Side-chain requirements of a minibinder against an MmpS family membrane protein

The site on this MmpS family membrane protein from Pseudonocardiaceae posed a problem of mixed chemistry. Its strands and loops placed acidic and basic side chains among aromatic rings, aliphatic groups and exposed backbone, so a binder had to cover nonpolar surface while accommodating charges of both signs. All structures were computed, and every judgement of binding came from a prediction rather than a measurement.

Target sequence: MIKKTLSATVAVAAVAGLAACSNPTGKSWAITYEVTADSTASVTEISYGQSPDRYQDKVSQHKMDGPLGLPWKQDVIVSAGKDASVTATPSGAVTLSCRILLDKTKELAKASSPAPGKPVTCKHTTDS

Starting minibinder, 82 residues: SYFLRQQLKELERDLRDTRFQMRLEMEEMQELQRQFERSQGQNGKERQEIMRKMQETQQKIQRVQQHEQFTEFMIRIVKALL

A model of the two together, with the target as the first chain:
Amino acid sequence: MIKKTLSATVAVAAVAGLAACSNPTGKSWAITYEVTADSTASVTEISYGQSPDRYQDKVSQHKMDGPLGLPWKQDVIVSAGKDASVTATPSGAVTLSCRILLDKTKELAKASSPAPGKPVTCKHTTDS
Amino acid sequence: SYFLRQQLKELERDLRDTRFQMRLEMEEMQELQRQFERSQGQNGKERQEIMRKMQETQQKIQRVQQHEQFTEFMIRIVKALL
């Protein structure tokens, strides 16, 4: 019976498939972005970081064009050691706030717009 | 031992995060299926792009399932060594 070779081949193929990866363990973090406003508001644009492939040591920016309603929330995966970030541009003269959460509960970052009508940015470098 | 307990904590966190990712990918697939249904009778380029994204999402789901199974196996091994 030749079943031993199939098991060995599968294990090697899995390791070989990860050998070209800059994050071969796939270690990543469950991140939630939140954007809110001090009054009823919308945003014209949100840009946020996410790792489309957890086995790559990479974050890509995903851009959403408005109008988007608030409050806004987005769950993503971020590869370990890479930056979680969100930027939102308001539609009007409102003050925006953002948060970055780990595991939906732990606040990693929080910020508010520097002035009404200005974008808000939250950024946090995740643990390796 | 201290080392094995630390490895177990890391594996359990990774399993939780992997299941979180599975939920994200499944929600994405459901949204893509709705977009595909809404695109009936529209131009073929839009439909091709939705299908491409569905294939990519299906491939991610398969990788996440493999990661979940491996992590569950490793947790069992580490627990047996404690």

Initially, the binder's first helix set F20 and L24 against the target's strands and directed D14, T18 and Q21 at target R54, while its second helix contributed K60 and H67. Each variant carried binder mutations made on the template, the best design up to that point.

1. In a word, the prediction for D17Q was worse. Binder D17 had lain near the like charge of target D103, whereas glutamine hydrogen-bonded to the backbone of target S28 and rested against W29. These apparently favorable contacts did not explain the decline, and aspartate was retained.

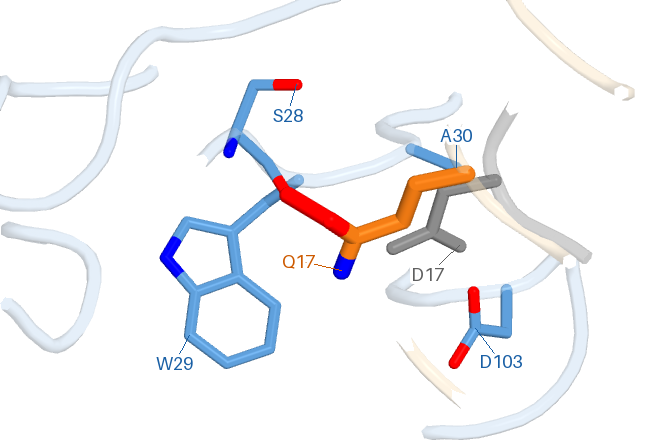
D17Q beside target S28, W29, A30 and D103, with the old side chain gray, the new one orange and target residues blue. Throughout, dashed lines are the polar contacts of just the one model drawn; the text follows the consensus of the predictions, so the two can differ.

2. When T18W/K60W was introduced, predicted affinity fell sharply, and the pair was discarded. Binder T18 had hydrogen-bonded to target R54, and binder K60 to the backbone of target P52. The variant could not be placed reliably; bulky indoles may have disrupted these polar contacts, though their effects were not separated.

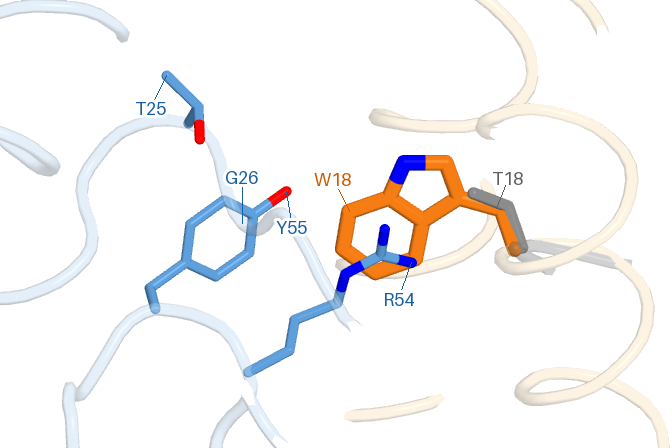
T18W overlaid on the template's pose, near target T25, G26, R54 and Y55.

3. On assessment, H67Q was predicted to underperform the template by a wide margin. The histidine had both hydrogen-bonded to and packed against target R54 and Y55, and without it no dependable binding mode emerged. Since glutamine can also hydrogen-bond, the ring itself probably mattered. H67 stayed.

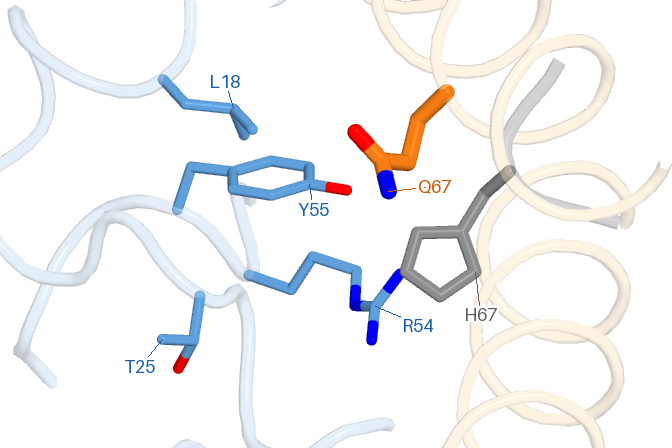
H67Q with target T25, R54 and Y55.

4. The computed verdict on R13Y/T18Y was much worse. Binder R13 had lain against target K27 and W29 and bonded to the S28 backbone, while binder T18 had engaged target R54. The rejected variant had no well-defined placement, consistent with poor tolerance of rings at position 18, although the second tyrosine confounded that reading.

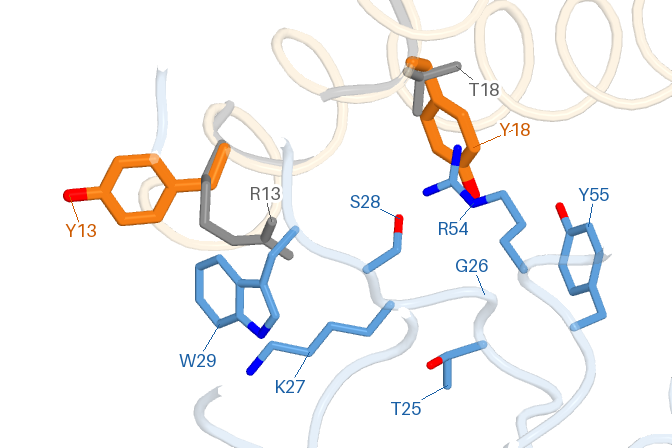
R13Y/T18Y superimposed on the template's pose, with target K27, S28, W29, R54 and Y55.

5. With R5Y in the binder, predicted affinity rose, and this variant became the template. Neither arginine nor tyrosine at this first-helix position touched the target consistently, so the contacts offered no explanation.

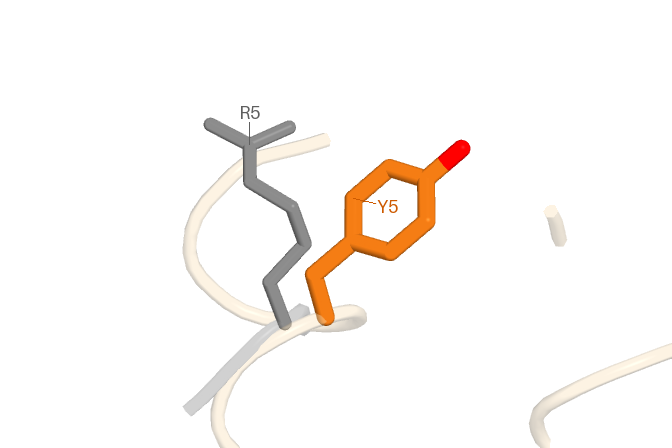
R5Y, with no target residue near enough to draw.

6. H67E was modelled as falling far short of the template and was dropped. Histidine's contacts with target R54 and Y55 gave way to an uncertain pose. Glutamate might in principle pair with the arginine, but opposite charge apparently could not replace a ring that both packed and hydrogen-bonded.

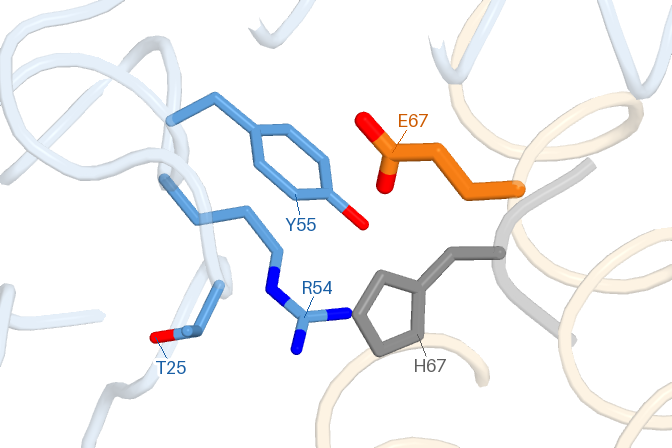
H67E alongside target T25, R54 and Y55.

7. For L24D, the prediction was, in short, far worse. Leucine had covered target D75 and V76, whereas the aspartate variant found no convincing orientation. Removing nonpolar surface and placing a carboxylate beside D75 probably both contributed. Leucine was kept.

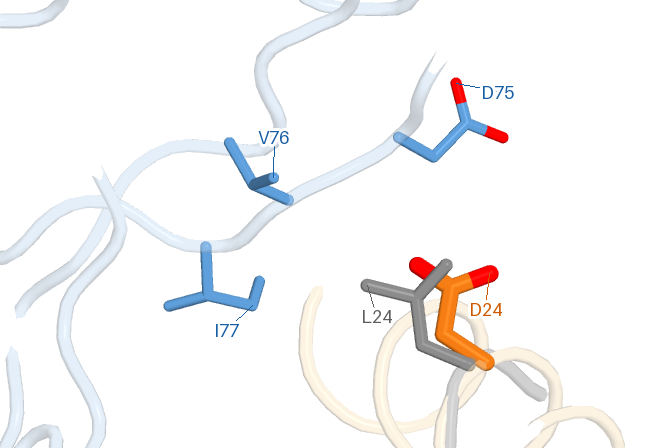
L24D overlaid on the template's pose, beside target D75, V76 and I77.

8. Introducing F20L/H67A lowered expected affinity greatly, leaving the template unchanged. Binder F20 had sat on target A30, D75 and I77, and binder H67 on target R54 and Y55. With both rings gone, the complex could not be modelled with confidence. Given the earlier losses at position 67, H67A alone might have sufficed.

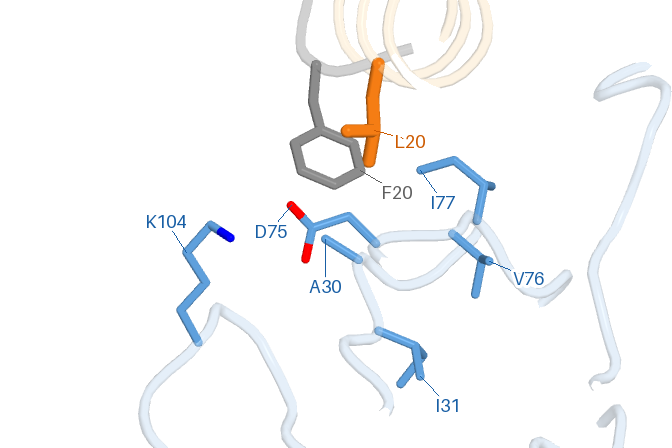
F20L among target A30, D75, V76, I77 and K104.

9. D17I outperformed the template in the prediction and replaced it. An aspartate close to target D103 became an isoleucine nestled against target S28 and A30. Because glutamine had also removed the charge yet fared worse, the gain probably depended on the fit of a compact, branched side chain as well as on relief of repulsion.

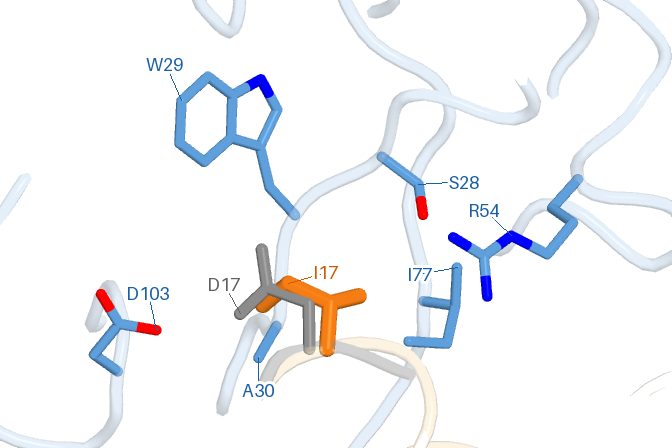
D17I with target S28, W29, A30 and D103.

10. In a word, R16Y/I17T was predicted to be better, and both mutations were carried forward. At position 16, a salt bridge to target D103 was exchanged for packing against that residue and a hydrogen bond to its backbone. Threonine, branched like isoleucine but bearing a hydroxyl, bonded to the target S28 backbone and lay against S28 and W29. Binder F20 also reached target K104. Neither mutation could be credited alone.

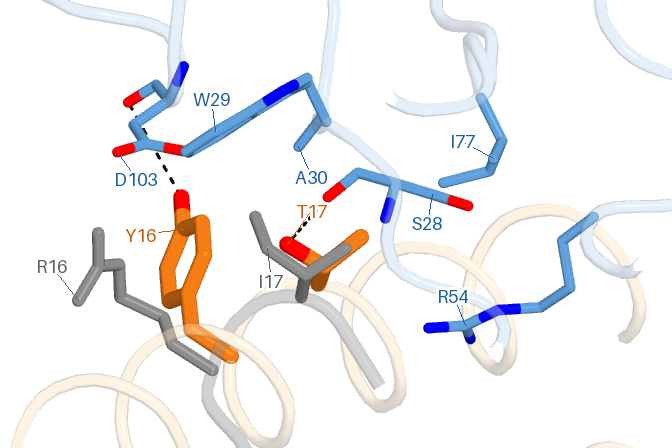
R16Y/I17T near target S28, W29, A30 and D103.

11. When R23H/L24Y was put in, modelled affinity fell, so the template stood. Binder R23 had formed a salt bridge with target D75, despite lying near target K104; histidine made no lasting contact. Tyrosine preserved leucine's packing on target D75 and V76, but binder R13 lost the salt bridge it now made with target D103. The missing ion pairs or the larger ring could have been responsible.

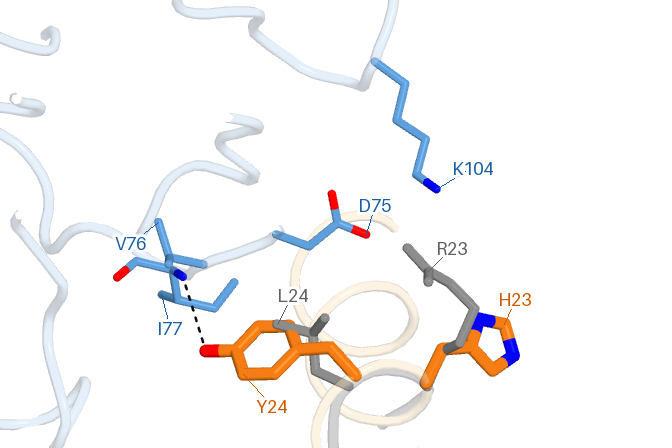
R23H/L24Y beside target D75, V76, I77 and K104.

12. R13L/R63Q was computed to perform like the template and was not adopted. Leucine gave up arginine's contact with target W29 and its salt bridge to D103, which it only grazed. On the second helix, glutamine leaned on target Y55 as arginine had, and binder Y16 gained contact with target A30. Neither positive charge appeared essential.

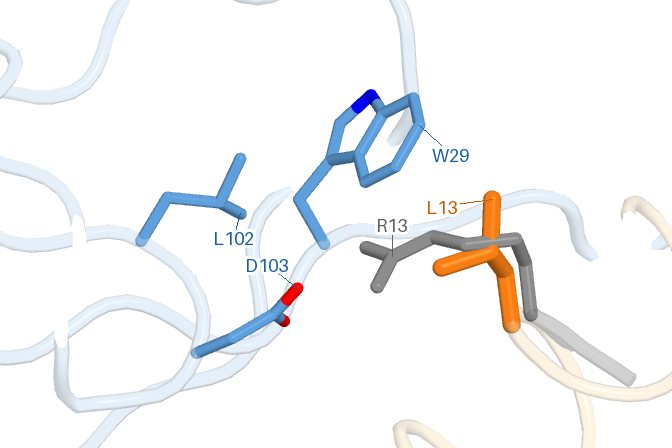
R13L with target W29, L102 and D103.

13. The reversion Y5R was best summarized as neutral in the prediction, and Y5 remained. Again neither residue engaged the target steadily. Tyrosine's earlier advantage was not evident in this background, which cautioned against assigning it an interface role.

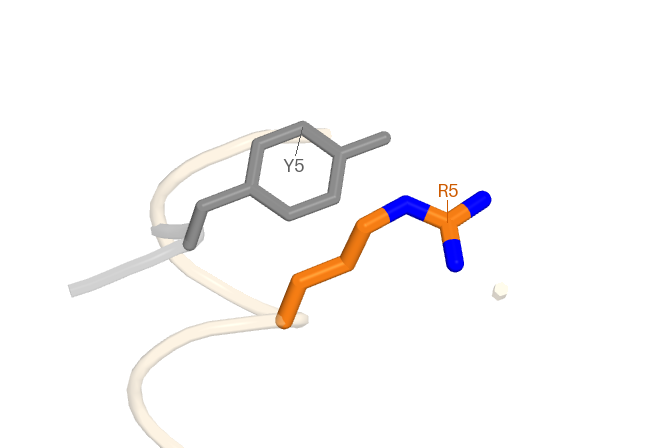
Y5R, with no target residue within drawing distance.

14. With Y16H/R23S, predicted affinity held, and the template was kept. Histidine, like tyrosine, packed against and hydrogen-bonded to target D103, while serine abandoned the salt bridge to target D75 and the binder shifted. That bridge therefore seemed dispensable here, making its loss a doubtful sole explanation for variant 11.

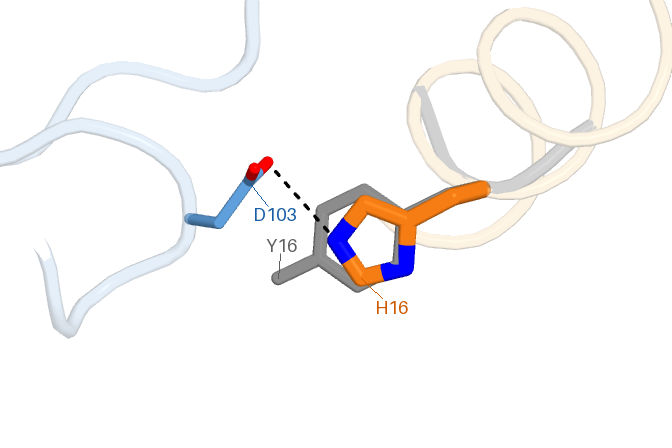
Y16H beside target D103, with the old binder superimposed on the new pose.

15. R13A/F20W was predicted to surpass the template and succeeded it. Alanine relinquished the contacts with target W29 and D103. In a shifted pose, tryptophan kept phenylalanine's packing on target A30, D75 and K104, lost I77, and hydrogen-bonded to the V76 backbone, which a phenyl ring has no donor to do. Binder Y16 gained target A30, and binder R23 no longer lay near target K104. The new bond plausibly helped, but neither mutation was tested alone.

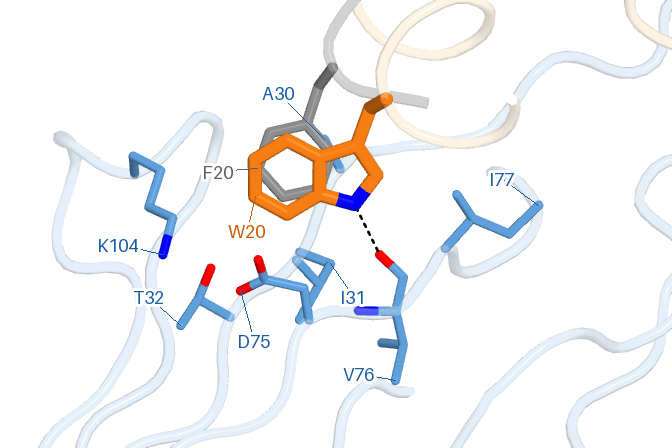
F20W among target A30, D75, V76, I77 and K104.

16. Put briefly, T17D was computed to be much worse, and threonine stayed. Aspartate lost the backbone bond to target S28 and the packing on S28 and W29, and again sat near target D103. As the pose moved, binder W20 gained target I77, but binder Y16 lost target A30 and its bond to the D103 backbone, and binder Q21 lost its bond to target R54. Repulsion at one position may thus have unsettled its neighbors.

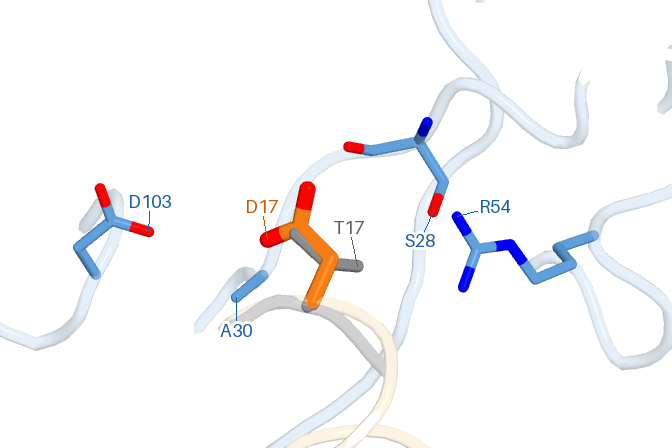
T17D near target S28, A30, R54 and D103, with the old binder overlaid on the new pose.

17. When L4M was introduced, expected affinity was essentially unchanged, and the mutation was not kept. Neither side chain at this early first-helix position made a persistent target contact, consistent with a conservative exchange outside the interface.

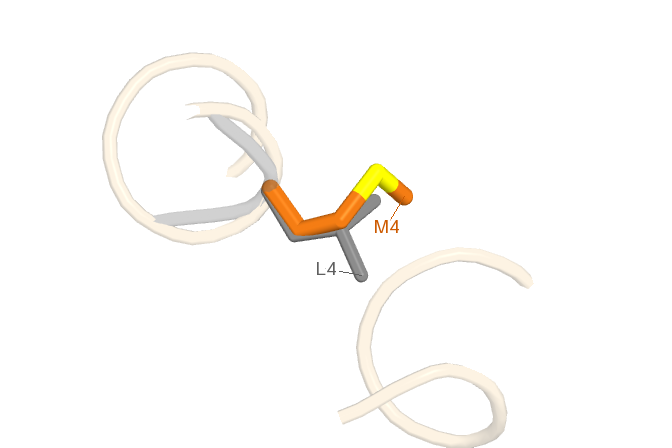
L4M with the old binder overlaid on the new pose and no target residue close enough to show.

18. L24W/R63N was predicted to underperform the template severely and was rejected. Binder L24 had rested on target D75 and V76, and binder R63 on target Y55; the variant had no trustworthy placement. Tryptophan may have been too large, or asparagine too short to reach Y55 as arginine and glutamine had.

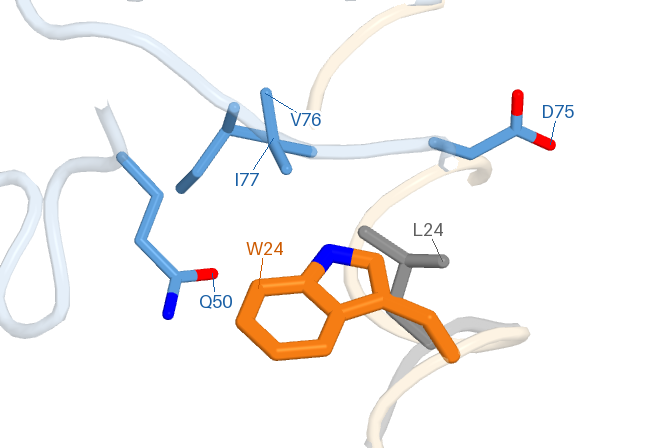
L24W superimposed on the template's pose, near target Q50, D75, V76 and I77.

The best design overall was variant 15, which carried R5Y/R13A/R16Y/D17T/F20W relative to the start. It was predicted to bind far better than the starting design, through a confidently modelled interface.

Final sequence: SYFLYQQLKELEADLYTTRWQMRLEMEEMQELQRQFERSQGQNGKERQEIMRKMQETQQKIQRVQQHEQFTEFMIRIVKALL

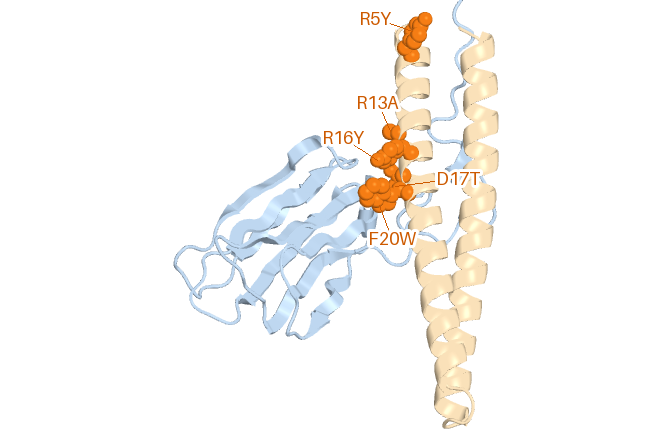
The final complex, with the target pale blue, the binder pale orange and side chains that differ from the start as orange spheres.

Taken together, the predictions favored a first helix that combined packing with hydrogen bonds to the target's backbone. Binder position 17 was best served by a compact, branched, uncharged residue, with threonine bonding to target S28. Rings suited positions 16 and 20, tyrosine facing target D103 and tryptophan reaching target V76, although each arrived alongside another mutation. Leucine remained the preferred residue at position 24. At the target's loop, binder D14, T18 and Q21 supplied polar partners for target R54, binder K60 bonded to the target P52 backbone, and binder H67 and R63 met target Y55, with no tested substitute matching the histidine. Binder positions 4, 5, 13 and 23 appeared more permissive. The predictions disfavored acidic residues at 17, 24 and 67 and, on the weaker evidence of paired mutations, bulky aromatics at 18 and 24.